Side-chain swaps in a minibinder against CutA

The target was the divalent-cation tolerance protein CutA from Pirellulaceae.

Target sequence: MDDRPQLVVCLTTVSDQQQAETLAQSLIDQHLAACVQIDAPIKSYYRWDGKICVDPEVRLVIKTAADQSDALMRGLQKLHPYTQPQIVMLPCSDADPGYVDWVRRSINGETRQ

Starting minibinder: SEEERIRRVAALLRALKHDLRGMETHIDNGDYEEAEYVLEHVEEYVRELERIIGDDARPQKNFADLMEIRVRLIIRLYQ

Every structure and binding effect described here was predicted by computer rather than measured.

The first variant swapped binder Ile69 to Tyr. The isoleucine, in helix 3, packed against target Trp48 and Asp49. The parent sequence, meaning the best design so far, was predicted to remain the better binder. The variant could not be placed reliably on the target, perhaps because an aromatic ring was too bulky for that spot.

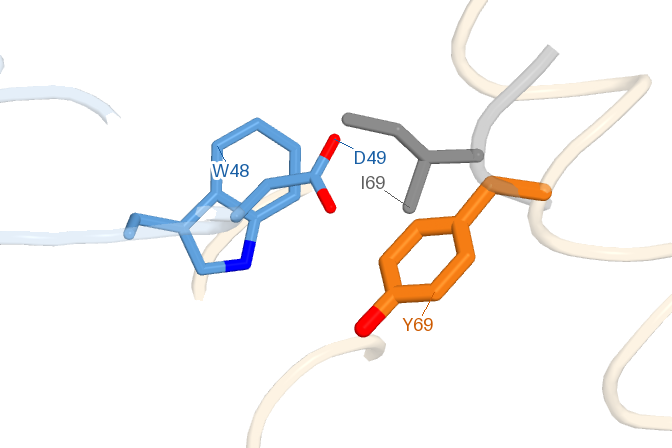
Ile69 to Tyr beside target Trp48 and Asp49, with the old side chain gray, the new one orange and target residues blue. The close-ups each come from a single predicted structure, whose polar contacts are dashed; the discussion ignores those that don't recur across predictions.

Next came Arg21 to Glu with Glu24 to Ile, both in binder helix 1. The arginine lay against target Tyr46 and Trp48, and the glutamate hydrogen-bonded to Trp48. The predicted binding outlook was negative, and no dependable pose emerged. Arginine can lay its flat, positive end on aromatic rings in a way glutamate cannot, and an isoleucine side chain cannot hydrogen-bond, so either swap could have been responsible.

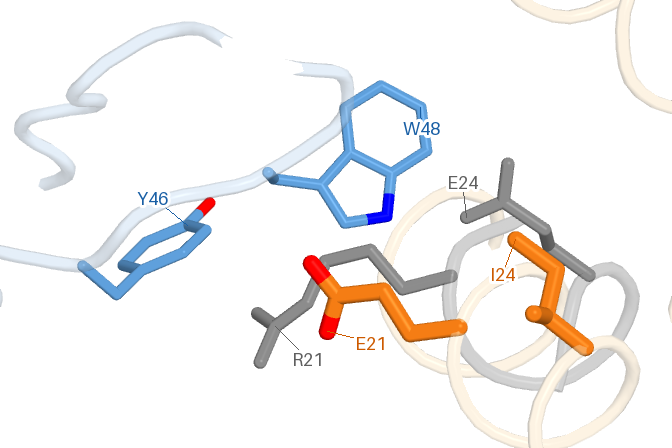
Arg21 to Glu and Glu24 to Ile, with target Tyr46 and Trp48.

Another variant combined His18 to Met, His41 to Asn and Leu66 to Arg. Binder His18 packed on target Tyr82 and hydrogen-bonded to the backbone of Gln84, while His41 rested on target Thr83 and Leu66 on target Trp48. Together the swaps were predicted to hurt binding. The pose became uncertain, and with all three helices altered, the loss could not be traced to one position.

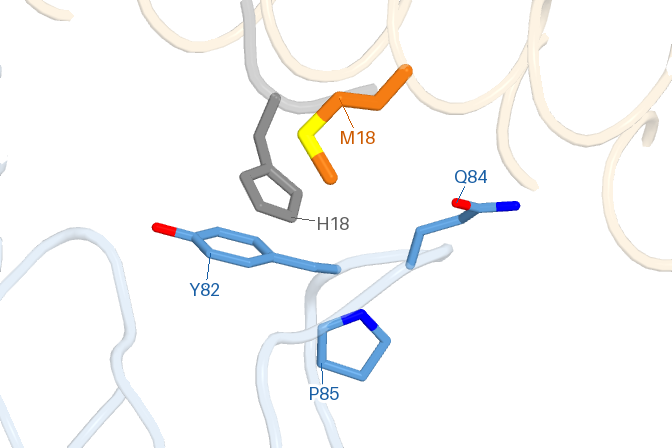
His18 to Met, overlaid on the earlier design's pose, with target Tyr82, Gln84 and Pro85.

Binder Glu24, the hydrogen-bond partner of target Trp48, was then swapped to Tyr on its own. This variant was predicted to associate less readily than the parent sequence, and its placement was unreliable. A carboxylate is a good acceptor for the tryptophan ring NH, and neither the bulky tyrosine nor the earlier isoleucine seemed able to stand in for it.

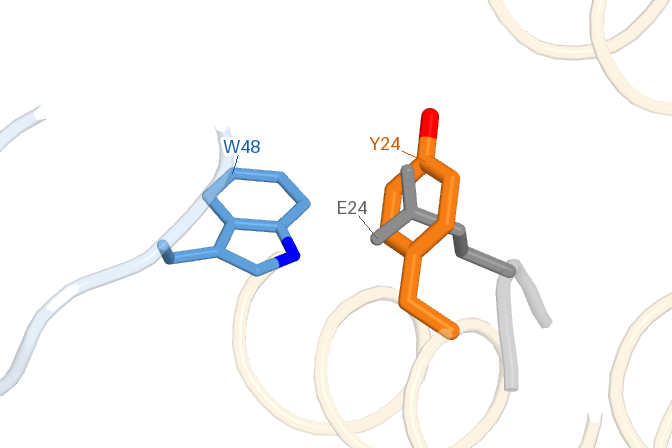
Glu24 to Tyr next to target Trp48.

Binder Asp19 to Gln changed a helix 1 residue that hydrogen-bonded to both the side chain and the backbone of target Thr83. The variant was expected to roughly match the parent sequence and was not kept. The longer glutamine bonded to the backbone of target Pro81 instead. Binder His26 picked up a hydrogen bond to Thr83 and binder Thr25 settled against target Gln84, while binder His41 lost its hold on Thr83. These gains and losses may have cancelled out.

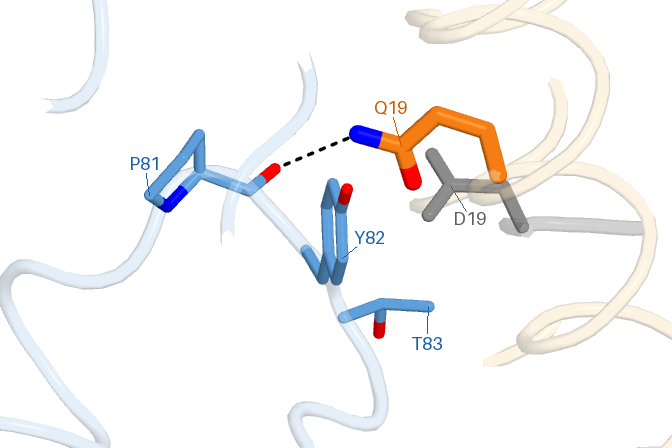
Asp19 to Gln, with target Pro81, Tyr82 and Thr83.

Arg14 to Leu was paired with His18 to Asn. Binder Arg14 packed on target Ser15 and Pro56 and hydrogen-bonded to their backbones, and binder His18 engaged target Tyr82 and Gln84. The computed outlook was positive, and this became the parent sequence. Leucine gave up the hydrogen bonds but packed on target Ser15, Asp55 and Pro56, while asparagine kept both the Tyr82 packing and the bond to the Gln84 backbone. Compact side chains may have fitted more easily, though neither swap was tested alone.

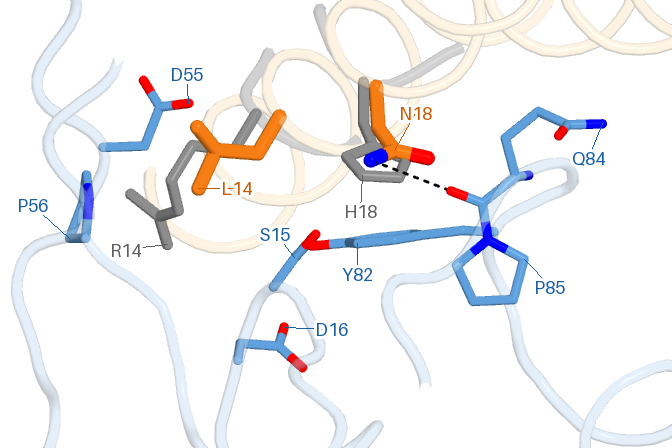
Arg14 to Leu and His18 to Asn, with target Ser15, Asp55, Pro56, Tyr82 and Gln84.

The following variant carried Lys17 to Leu, Asp19 to Glu and Leu66 to Ala. Binder Lys17 lay along target Trp48, Cys53 and Asp55, forming a salt bridge with the aspartate. Binder Asp19 held target Thr83, and Leu66 touched target Trp48. The combination was predicted to hurt binding badly, leaving no trustworthy pose. Losing the lysine's charge and trimming the packing around Trp48 were both plausible causes, and the longer acid at 19 may have contributed.

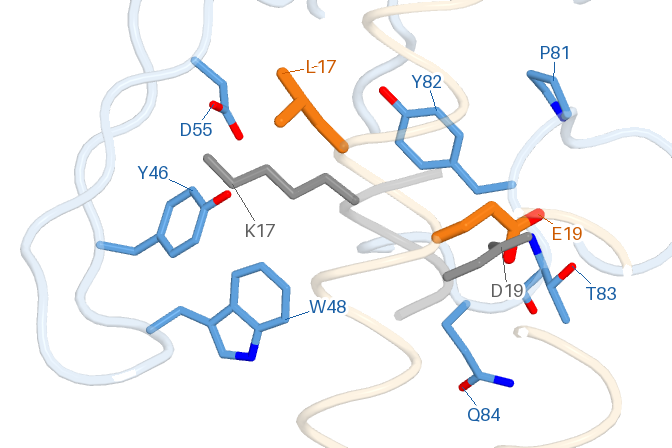
Lys17 to Leu and Asp19 to Glu, overlaid on the earlier design's pose, with target Trp48, Asp55 and Thr83.

Then came Ala11 to Thr, Arg21 to Leu and Arg72 to Ile. Binder Ala11 sat against target Asp16, and its backbone hydrogen-bonded to target Ser15. Binder Arg21 covered target Tyr46 and Trp48, and Arg72 made a salt bridge with target Asp49. Predicted association was weaker than for the parent sequence, with no settled binding mode. Removing positive charges near an aromatic and acidic patch was a likely cost, although the threonine could not be ruled out.

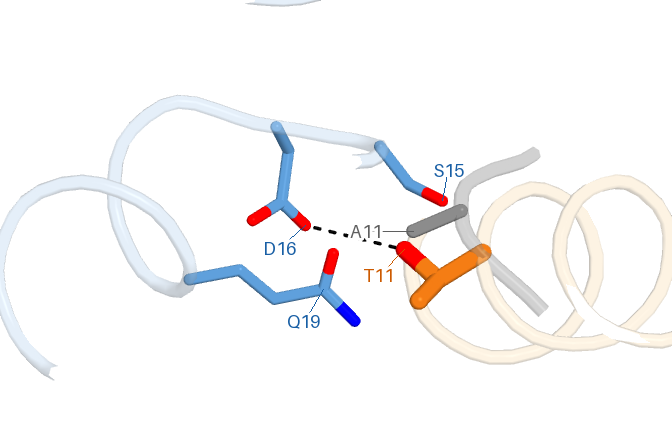
Ala11 to Thr, with target Ser15, Asp16 and Gln19.

Ala15 to Thr, His26 to Asn and Val38 to Ile were tried together. Binder Ala15 touched target Tyr82, His26 packed on and hydrogen-bonded to target Gln84, and Val38, in helix 2, rested on target Thr83 and Gln84. The variant was predicted to outperform the parent sequence and replaced it. Thr15 kept the Tyr82 packing and added hydrogen bonds to target Ser15 and Gln19. Asn26 still bonded to Gln84, and Ile38 packed on it. Binder Ala11 lost its backbone bond to Ser15, and binder Leu14 left target Pro56. The threonine's hydroxyl was an appealing explanation, but the credit belonged to the set.

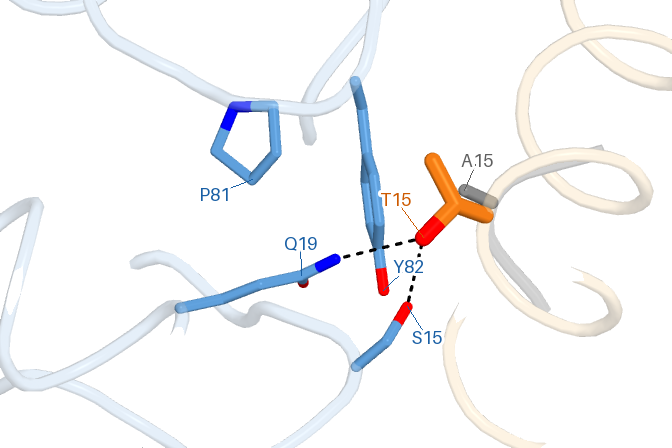
Ala15 to Thr, with target Ser15, Gln19, Pro81 and Tyr82.

Binder Leu14, now packed on target Ser15 and Asp55, was swapped to Ile. The predicted outlook was strongly negative, and the complex could no longer be modelled with confidence. The two residues are isomers, so shape probably mattered. Isoleucine branches right beside the backbone, unlike leucine or the original arginine, and may have crowded the site or suited the helix less well.

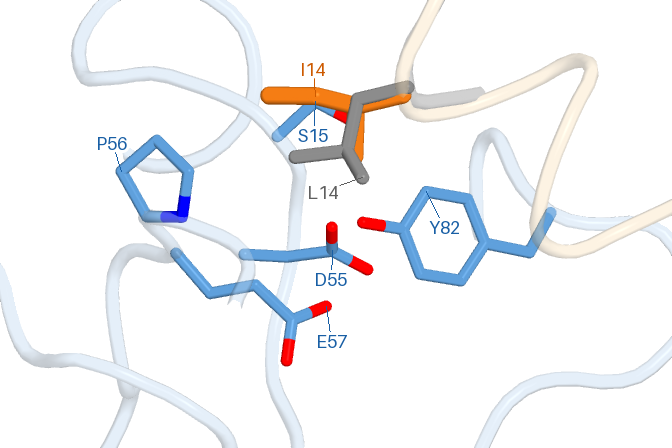
Leu14 to Ile, overlaid on the earlier design's pose, with target Ser15, Asp55 and Pro56.

Lys17 to Met went in with Leu20 to Tyr. Both binder residues packed on target Trp48, and the lysine also touched target Cys53 and paired with Asp55. The swaps were computed to hurt binding severely, and no convincing pose was found. Methionine has much of lysine's reach but, like the earlier leucine, cannot form the salt bridge. A tyrosine at 20 may also have crowded Trp48.

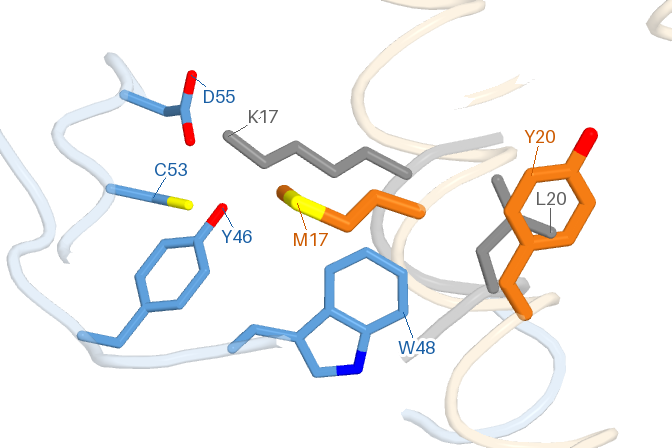
Lys17 to Met and Leu20 to Tyr, with target Tyr46, Trp48, Cys53 and Asp55.

Another set was Ala11 to Met, Arg21 to Leu and Arg72 to Tyr. In the parent sequence these residues met target Asp16, the Tyr46 and Trp48 rings, and Asp49, respectively. The variant was predicted to associate far less readily, and its position on the target was unresolved. Again both arginines were removed while position 11 grew, so lost charge and added bulk could not be separated as causes.

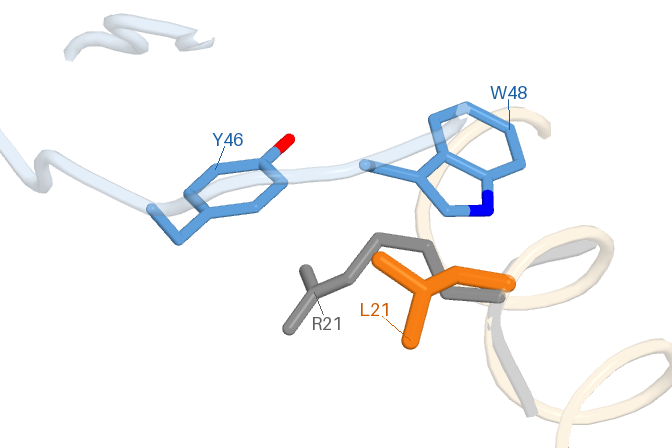
Arg21 to Leu, with target Tyr46 and Trp48.

Thr15 to Ser was combined with Asn26 to Leu. Binder Thr15 bonded to target Ser15 and Gln19 and packed on Tyr82, while binder Asn26 bonded to target Gln84. The parent sequence stayed the better binder in the prediction. The new serine kept only a hydrogen bond to target Ser15, and the leucine merely grazed Gln84. This suggested that threonine's methyl group helped seat it against Tyr82, that position 26 needed a polar tip, or both.

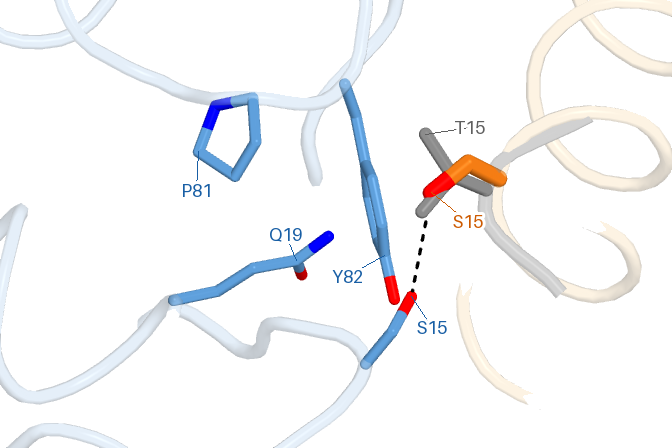
Thr15 to Ser, with target Ser15, Gln19, Pro81 and Tyr82.

Leu12 to Ala came with Glu34 to Arg. Binder Leu12 had no lasting contact with the target, and Glu34, in helix 2, only brushed target Gln84. The modelled outlook was positive, and both swaps were carried forward. Ala12 stayed out of the interface, while Arg34 hydrogen-bonded to the backbone of target Thr83. Arginine is long and can donate to a backbone carbonyl, which made it the likelier contributor, though an indirect effect of the alanine remained possible.

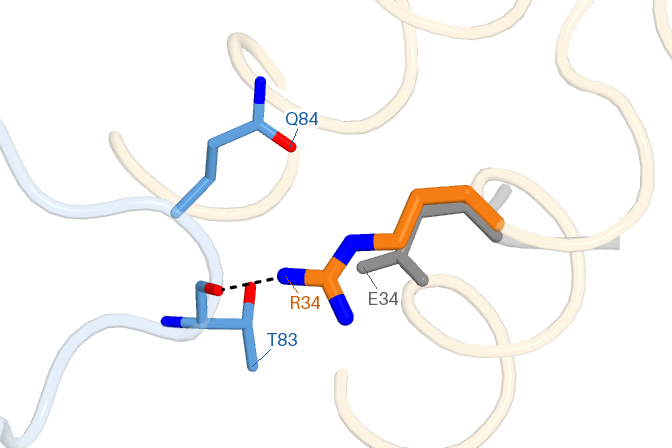
Glu34 to Arg, with target Thr83 and Gln84.

Binder Tyr45, a helix 2 residue without a steady target contact, was swapped to Lys. The change was predicted to help binding and joined the parent sequence. The lysine itself made only glancing contact with target Pro81 and Thr83. Elsewhere, binder Asn18 gained a hydrogen bond to target Tyr82, Arg34 gained one to target Gln84, and Tyr37 packed on target Thr83. The benefit therefore looked indirect, perhaps because removing the ring let the helices settle against this loop.

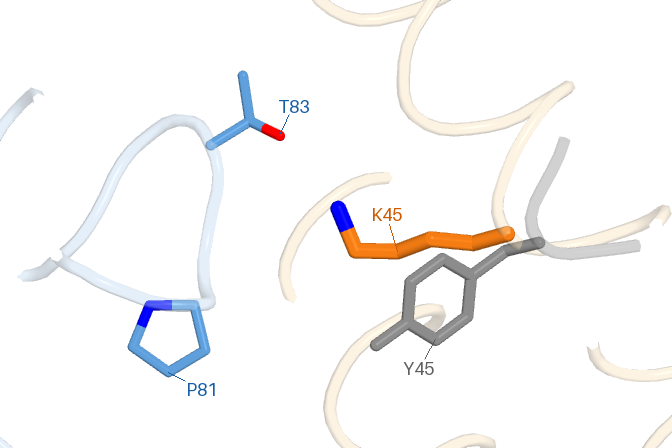
Tyr45 to Lys, with target Pro81 and Thr83.

Asp19 to Leu was tried with Arg34 to Ser. Both binder residues hydrogen-bonded to target Thr83, and the arginine also bonded to target Gln84. Predicted association fell far below that of the parent sequence. Leu19 packed on target Tyr82 and Thr83 without hydrogen bonding, Ser34 hardly reached Gln84, and binder Asn18 lost its bond to Tyr82. Greasy contact apparently could not replace the polar network on this loop, although the share due to each swap was unknown.

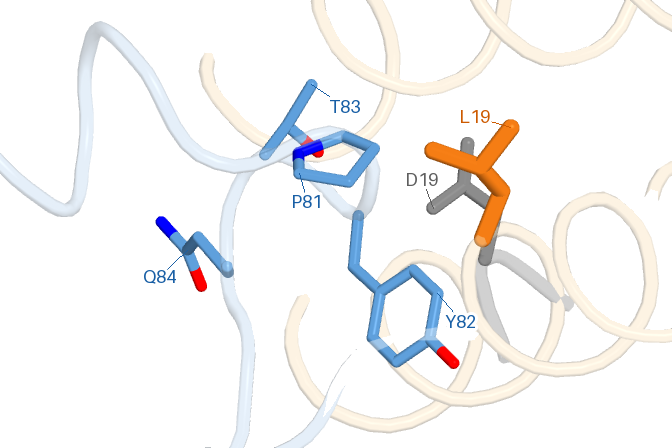
Asp19 to Leu, with target Pro81, Tyr82, Thr83 and Gln84.

Binder Ala57 to Pro altered a helix 3 position away from the interface. The variant was expected to bind about as well as the parent sequence and was not adopted. The proline made no steady target contact either, which fitted a neutral result. Binder Asn18 lost its bond to target Tyr82, suggesting that this bond alone was not decisive.

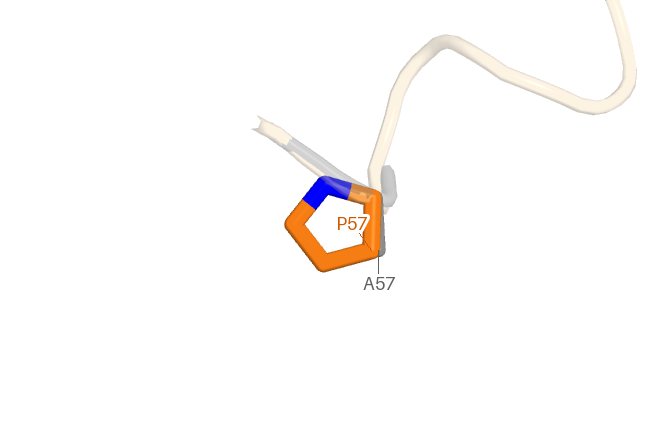
Ala57 to Pro, with no target residue close enough to be drawn.

Leu20 to Ile, Arg21 to Trp and Asn26 to Gln were made together. Binder Leu20 touched target Trp48, Arg21 spanned target Tyr46 and Trp48, and Asn26 bonded to target Gln84. The predicted outlook was negative. Ile20 and Trp21 both packed on Trp48, but the Tyr46 contact disappeared, and Gln26 only skimmed Gln84. Those losses probably mattered, and they suggested that being polar was not enough at 26 without the right geometry.

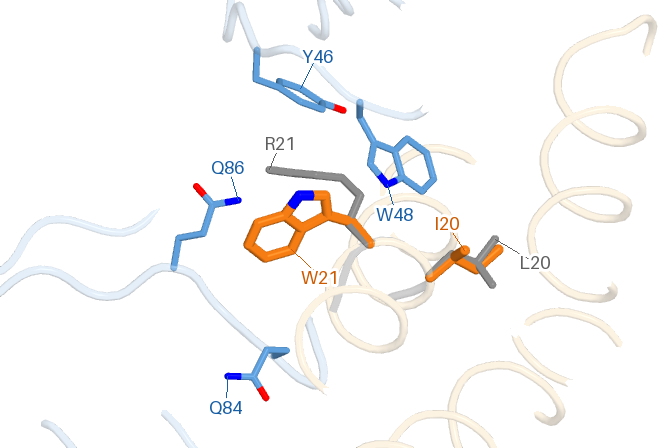
Arg21 to Trp and Leu20 to Ile, with target Tyr46, Trp48, Gln84 and Gln86.

The best design overall was the one completed by Tyr45 to Lys. It also carried Leu12 to Ala, Arg14 to Leu, Ala15 to Thr, His18 to Asn, His26 to Asn, Glu34 to Arg and Val38 to Ile. It was predicted to bind far better than the starting design, with a confidently modelled interface.

Final sequence: SEEERIRRVAAALLTLKNDLRGMETNIDNGDYERAEYILEHVEEKVRELERIIGDDARPQKNFADLMEIRVRLIIRLYQ

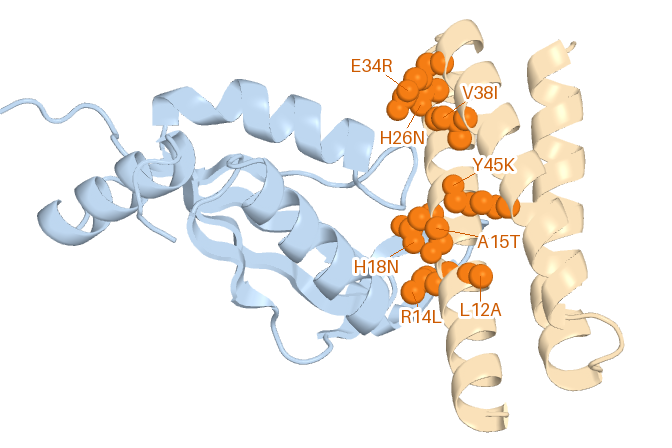
The final complex, with the target pale blue, the binder pale orange and side chains that differ from the start as orange spheres.

Around target Trp48, the predictions favored keeping the original binder residues: aliphatic packing from Leu20, Leu66 and Ile69, an acceptor at Glu24, and Arg21 across Tyr46 and Trp48. They also favored positive charges at Lys17 and Arg72, facing target Asp55 and Asp49. Near target Ser15, they favored a small Ala11, leucine at 14, and a threonine at 15 that could both hydrogen-bond and pack on target Tyr82. The target loop from Tyr82 to Gln84 was best served by hydrogen bonds from binder Asn18, Asp19, Asn26 and Arg34, backed by packing from Tyr37, Ile38 and His41, with lysine rather than tyrosine at 45.

The predictions disfavored new aromatic bulk beside target Trp48, isoleucine at binder position 14, loss of the charges at 17, 21 and 72, and hydrophobic replacements for the polar residues facing the loop. Only the swaps at 14, 24, 45 and 69 shifted predicted binding when made alone, so the other preferences rest on combined swaps and modelled contacts.